A site that mixes an exposed strand with helices rich in both hydrophobic and charged side chains poses a threefold chemical problem. A partner has to satisfy backbone hydrogen bonds, cover nonpolar surface, and accommodate charges that would otherwise face water. The target here, a plasmid stabilization protein from the Microgenomates group, presented such a site to a minibinder of 82 residues.

Target sequence: MYEVYFSRTFDRNLKKIVKNNPKLKIKLRHQIELLSTNPKHPSLRLHKLSGENNWSISITSDIRIIFTIEENRILFNRIGSHDEVY

Starting binder: MSKEEQSFPERAKELEEELPEEAEAFKKFLEKNGPNEDSEAFAQKVIASIKDPEEAEKANFLFFYLGLEVIAAEKKAKEENQ

Co-folded model of the target and the binder:
Amino acid sequence: MYEVYFSRTFDRNLKKIVKNNPKLKIKLRHQIELLSTNPKHPSLRLHKLSGENNWSISITSDIRIIFTIEENRILFNRIGSHDEVY
Amino acid sequence: MSKEEQSFPERAKELEEELPEEAEAFKKFLEKNGPNEDSEAFAQKVIASIKDPEEAEKANFLFFYLGLEVIAAEKKAKEENQ
């Protein structure tokens, strides 16, 4: 099973995004569960980025998570809109 | 653990120590309902009852992390039963 870690940047991003958006919190947990159980699910829109083991998934049409995968860990690095994360 | 990274269980534990009653109430709710729309509605009611904005923000994060712990715990329990 993968252990999930959060960067300080991700925590800061997350605070802003979920503060007034309970629907986003629900969707976020749902997409994280999908990533751990079925990473090829189309709604994730999994995309490989430049850099070693660097990836993104979609939370909503505008919001993505940027993360890295190691042997048994997933590190969430950033979350935000297209312009904020790319 | 570096300042740049922390596992979500460790983060949740820190917040549980600050908000133990809120954590226990939400954990009991999650045991029966899991992280879903009902648990989020429950979380929002608890957060709205907190007068101190800093404490309310901590509770908001705590409940998010506790939801993730339930997901991780369910998967781990399945692996241990094999």

All structures and changes in binding came from calculation, with none observed in an experiment. Each variant carried one replacement in the binder and was compared with the baseline, the best design up to that point.

Glu37Pro, in the binder's third helix, was predicted to leave binding about the same. The glutamate had rested against target Ile26, which the proline only grazed. Elsewhere, binder Met1 left target Tyr5, and binder Lys75 lost its hydrogen bond to the backbone of target Ser36, suggesting that these contacts contributed little. The starting design remained the baseline.

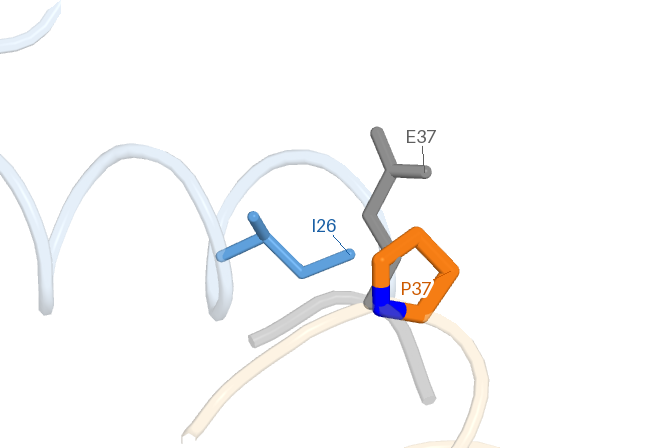
Glu37Pro beside target Ile26, with the old side chain in gray, the new one in orange and the target in blue. Dashes in these pictures mark polar contacts in a single prediction; the text follows the consensus of the predictions, so the two can differ.

Tyr65Asn, in the fourth helix, came out behind in the prediction. The tyrosine had done two jobs, laying its ring against target Phe6 and hydrogen bonding to target Asp11. Asparagine can form hydrogen bonds too, but it is shorter and has no ring, so it probably could not fill both roles. The variant could not be placed reliably on the target, and tyrosine stayed.

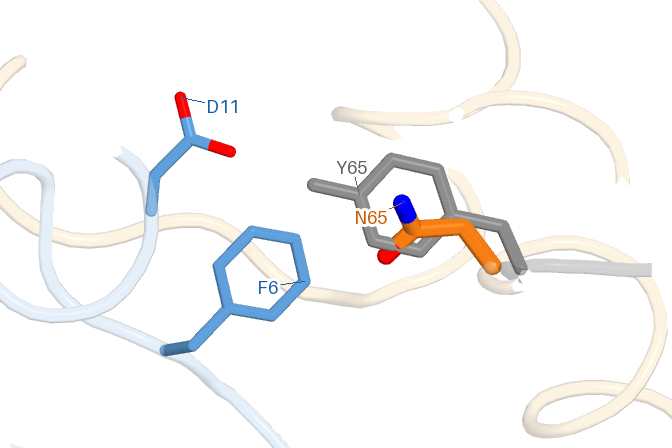
Tyr65Asn with target Phe6 and Asp11.

Gly67Ser, further along that helix, was computed to be roughly neutral and was not kept. Glycine had made only glancing contact with target Arg29. The modelled complex with serine was too uncertain to show what the added hydroxyl did.

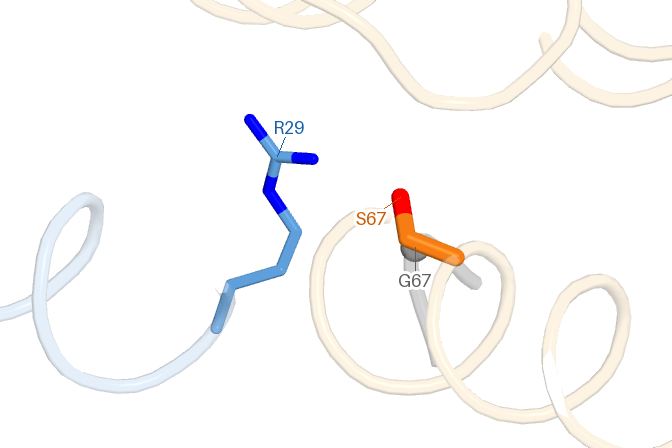
Gly67Ser near target Arg29.

The calculation disfavored Lys3Gln, in the binder's opening loop. Lysine had merely brushed target Arg8, and the glutamine variant had no dependable bound structure. So faint a contact did not explain the loss.

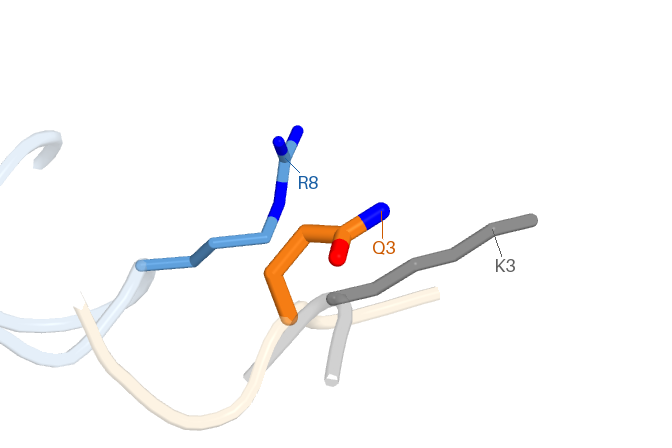
Lys3Gln near target Arg8.

Met1Leu came out level with the baseline in the prediction. The binder's methionine had leaned on target Tyr5, whereas leucine found no lasting partner; far away, binder Lys75 picked up a contact with target Thr37. Chain ends are often mobile, which may be why this one seemed dispensable. Methionine was retained.

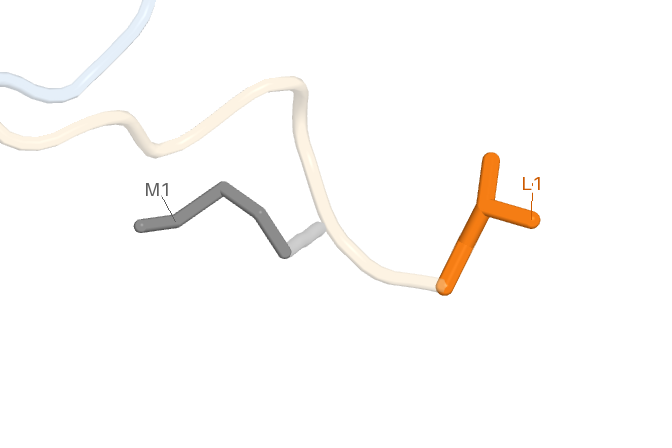
Met1Leu, with the old binder laid onto the new pose and no target residue near enough to draw.

Lys75Arg, late in the fourth helix, was neither favored nor disfavored by the calculation. Both side chains hydrogen bonded to the backbone of target Ser36, but lysine lay against target Met1, while arginine lay against target Glu33, Ser36 and Thr37. With the charge and hydrogen bond preserved, the exchange of neighbors apparently mattered little, and the baseline stood.

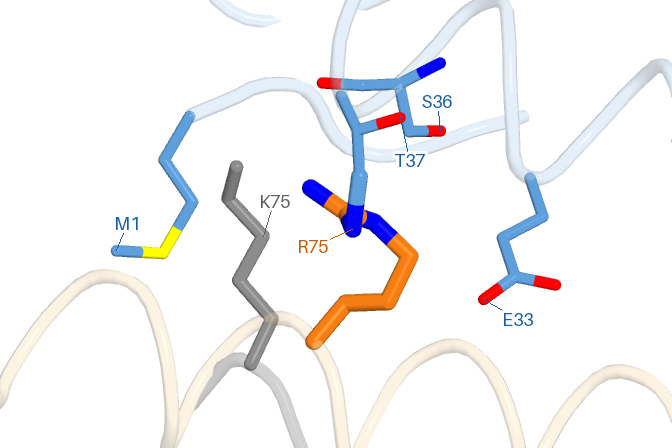
Lys75Arg among target Met1, Glu33, Ser36 and Thr37.

Glu40Trp, in the third helix, was predicted to impair binding. Glutamate had fitted against target Pro22, Lys25 and Ile26 and formed salt bridges with target Lys25 and Arg29. A bulky, neutral indole cannot supply those bridges, a plausible reason for the loss, although the variant's position on the target was uncertain.

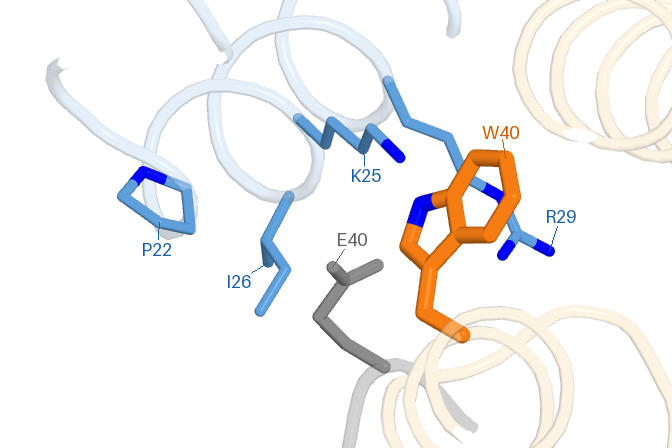
Glu40Trp with target Pro22, Lys25, Ile26 and Arg29.

Lys3Glu was computed to be unfavorable. An acid might have been expected to suit target Arg8 better than the lysine that skimmed it, yet no trustworthy arrangement of the complex emerged. Simple charge pairing did not account for this result, and lysine stayed.

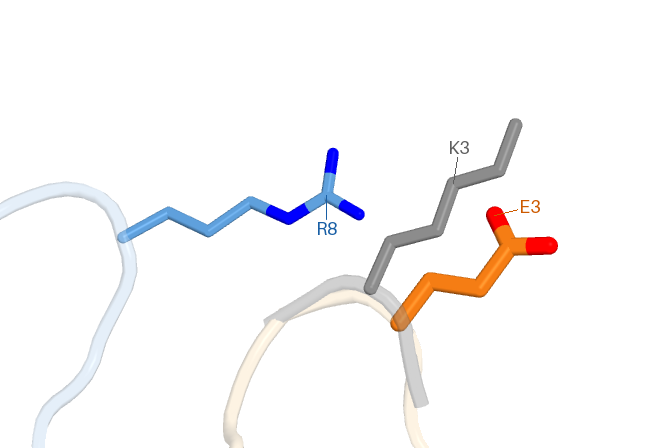
Lys3Glu beside target Arg8.

Phe61Ile, in the fourth helix, came out far ahead in the prediction and entered the baseline. Isoleucine touched the same target residues as phenylalanine, Leu14 and Lys15. The new contacts arose elsewhere: binder Gln6 and Arg11 met target Phe6, and binder Phe8 reached target Phe76. One reading is that a smaller, branched side chain still covered the nonpolar patch while letting the rest of the binder settle more closely.

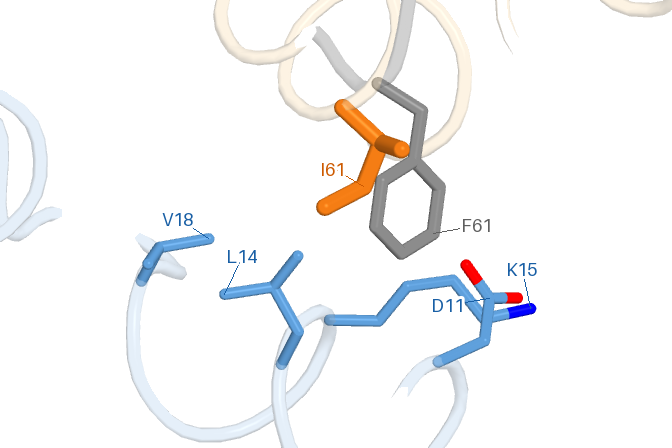
Phe61Ile with target Asp11, Leu14, Lys15 and Val18.

Ala72Met, in the same helix, was predicted to improve binding and was carried forward with Ile61. Alanine had made no consistent contact, whereas methionine reached target Met1 and Glu33. Its long, flexible side chain probably covered surface that a methyl group could not. That appeared to outweigh the loss of the contacts between binder Gln6 and target Phe6 and between binder Phe8 and target Phe76.

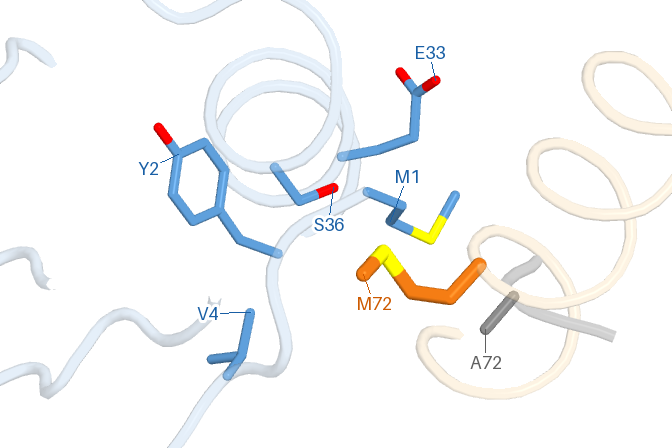
Ala72Met with target Met1, Tyr2, Val4, Glu33 and Ser36.

Lys3Thr made no appreciable difference to predicted binding and was set aside. A hydrogen bond involving the backbone replaced lysine's marginal contact with target Arg8. Since threonine was tolerated, a positive charge did not seem essential here, at least on this baseline. Why glutamine and glutamate had fared worse remained unclear.

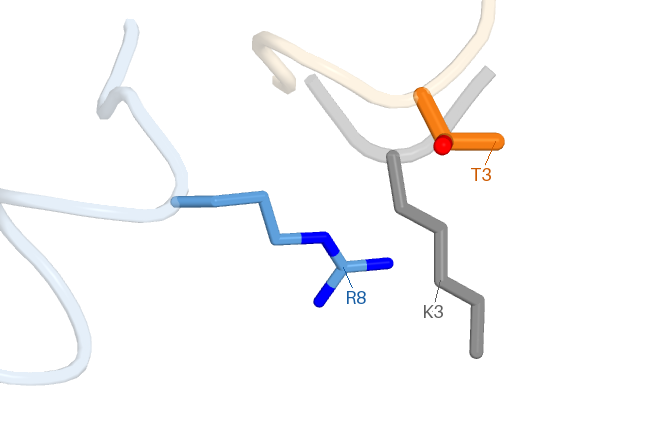
Lys3Thr next to target Arg8.

Gln44Tyr, in the third helix, roughly tied with the baseline in the calculation. Glutamine had touched target Pro22, but the tyrosine ring found no stable place on the target, while binder Pro35 gained a contact with target Arg29. The larger side chain thus offered no evident advantage and was not adopted.

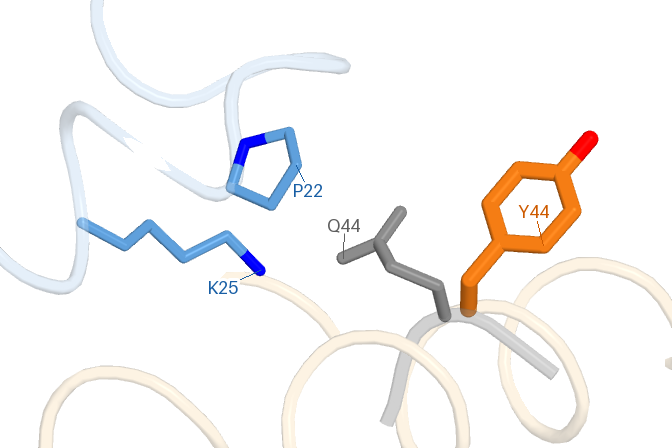
Gln44Tyr with target Pro22 and Lys25.

The prediction was similarly indifferent to Glu79Asp, near the binder's C terminus. Glutamate had been just within reach of target Met1 and Thr37, and the shorter aspartate grazed only the former. Both acids seemed too peripheral to matter, so glutamate remained.

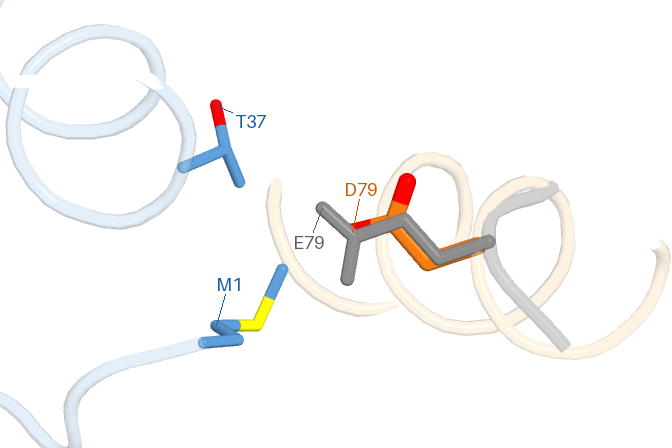
Glu79Asp near target Met1 and Thr37.

Lys76Tyr, about a turn back along the fourth helix, was disfavored by the calculation. Old and new side chains both rested on target Met1, so the contacts offered no explanation. A rigid ring may have suited this edge less well than the flexible, charged lysine, which was kept.

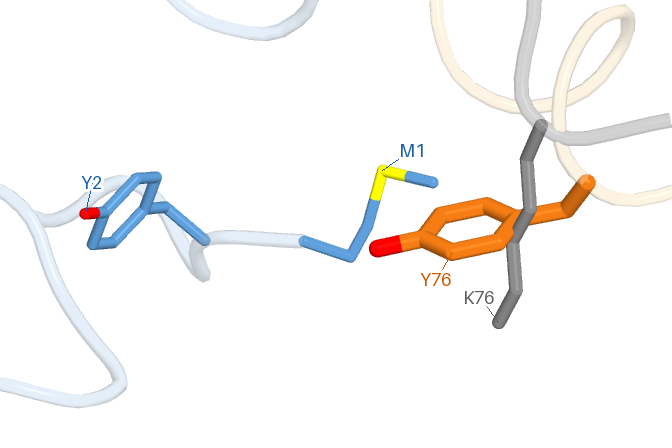
Lys76Tyr with target Met1 and Tyr2.

Ser7Thr, in the binder's strand, was computed to be about neutral. Threonine preserved serine's contact with target Tyr5 and added one with target Glu3. Although side chains branched at the beta carbon generally suit strands, neither that tendency nor the extra contact was enough to displace the baseline.

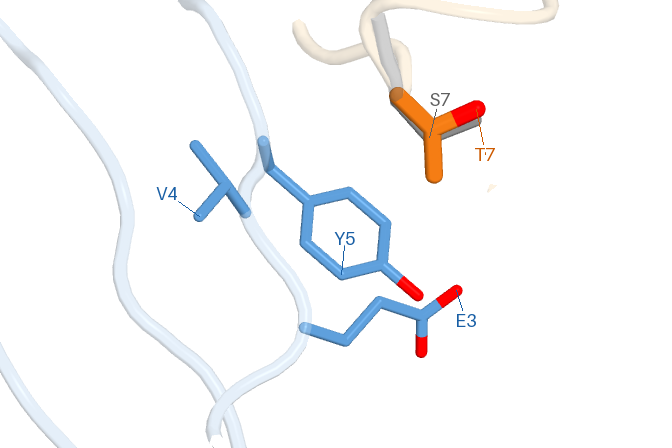
Ser7Thr alongside target Glu3, Val4 and Tyr5.

Glu5Leu, in the same strand, came out neither ahead nor behind in the prediction. Leucine gave up the salt bridge to target Arg73, maintained contact with target Leu75 and also touched target Ser7. Added packing may have offset the lost ion pair, or that pair may have been worth little in water. Glutamate stayed.

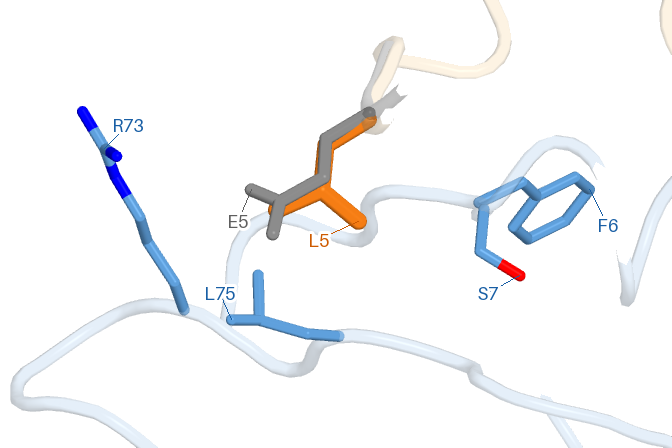
Glu5Leu with target Phe6, Ser7, Arg73 and Leu75.

Phe8Leu, where the binder's strand gave way to its first helix, was strongly favored by the calculation and joined the baseline. Like phenylalanine, leucine nestled against target Val4 and Phe6. It also restored a backbone hydrogen bond to target Val4, present in the starting design but missing from the preceding baseline. In addition, binder Leu68 regained contact with target Phe6, and binder Met72 reached target Val4. The smaller side chain plausibly allowed the strand and the fourth helix to seat well at the same time.

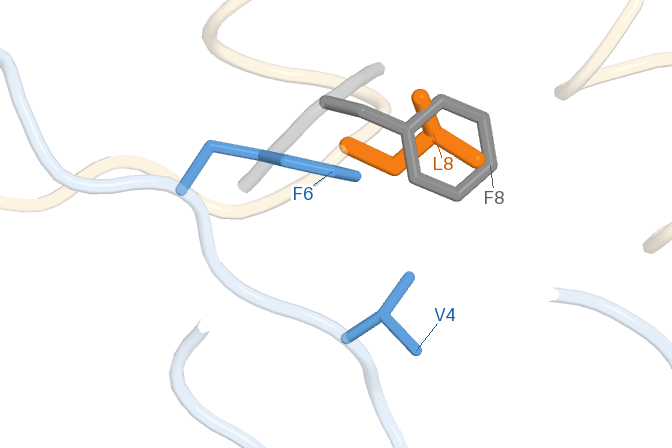
Phe8Leu against target Val4 and Phe6.

Gln6Met left predicted binding essentially unchanged and was not retained. Either residue formed a backbone hydrogen bond with the backbone of target Phe6. Because that interaction used no side-chain atoms, it was probably insensitive to the exchange of an amide for a thioether.

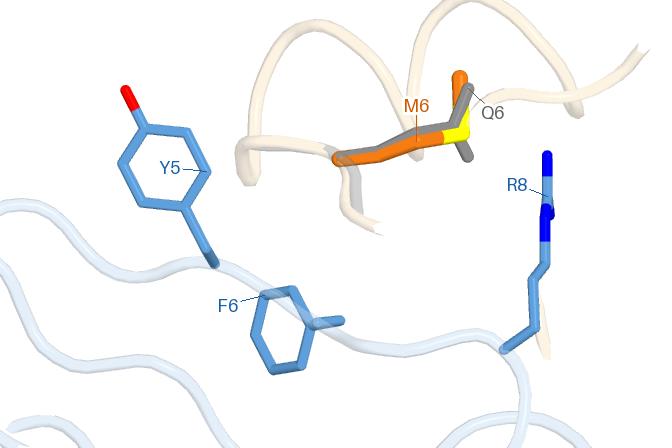
Gln6Met with target Tyr5, Phe6 and Arg8.

Asn60Asp, in the fourth helix, was computed to be about as favorable as the baseline. Asparagine had hydrogen bonded to the backbone of target Val18 and to target Lys25, against which it also lay. Aspartate, which lacks the amide's hydrogen bond donor, instead made a salt bridge with that lysine. Binder Gln44 also lost touch with target Pro22, and binder Glu57 with target Lys15. The gain and losses may have cancelled, and asparagine was kept.

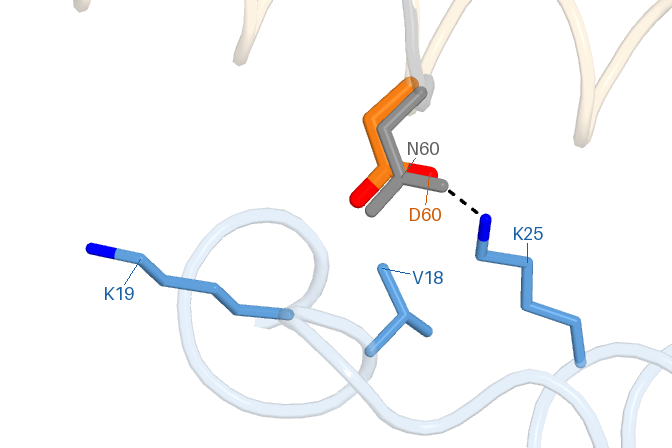
Asn60Asp with target Val18, Lys19 and Lys25.

The best design overall combined Phe61Ile, Ala72Met and Phe8Leu. It came out far ahead of the starting binder in the prediction, and its interface was modelled with confidence.

Final binder: MSKEEQSLPERAKELEEELPEEAEAFKKFLEKNGPNEDSEAFAQKVIASIKDPEEAEKANILFFYLGLEVIMAEKKAKEENQ

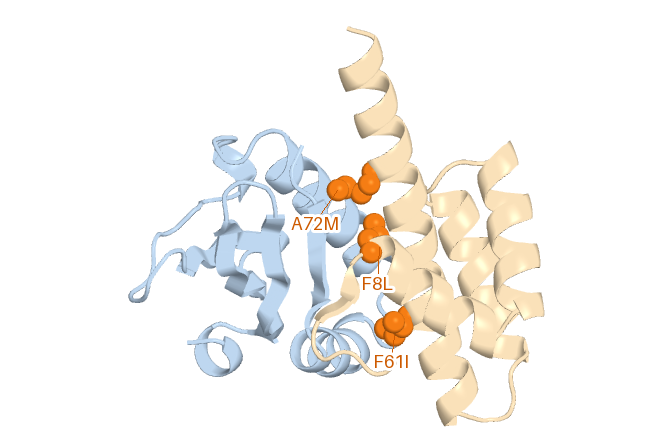
The final complex, with the target in pale blue, the binder in pale orange and the side chains that differ from the start as orange spheres.

Taken together, the predictions favored a binder that paired with the target's strand and laid a hydrophobic helix face beside it. The backbones of binder Glu4, Gln6 and Leu8 bonded to those of target Arg8, Phe6 and Val4, respectively, while binder positions 5 to 7 tolerated the side chains tried. Binder Ile61, Phe64, Tyr65 and Leu68 covered the nonpolar surface formed by target Phe6, Leu14, Leu28 and Ile32. Polar partners bordered this core, with binder Glu40 bridging target Lys25 and Arg29, and binder Arg11 and Tyr65 engaging target Asp11.

The calculations preferred aliphatic side chains to phenylalanine at binder positions 8 and 61, and the reach of methionine to alanine at 72. They favored keeping a ring with a hydroxyl at 65 and an acid at 40. The replacements to avoid, by the same predictions, were asparagine at 65, tryptophan at 40, tyrosine at 76, and glutamine or glutamate at 3.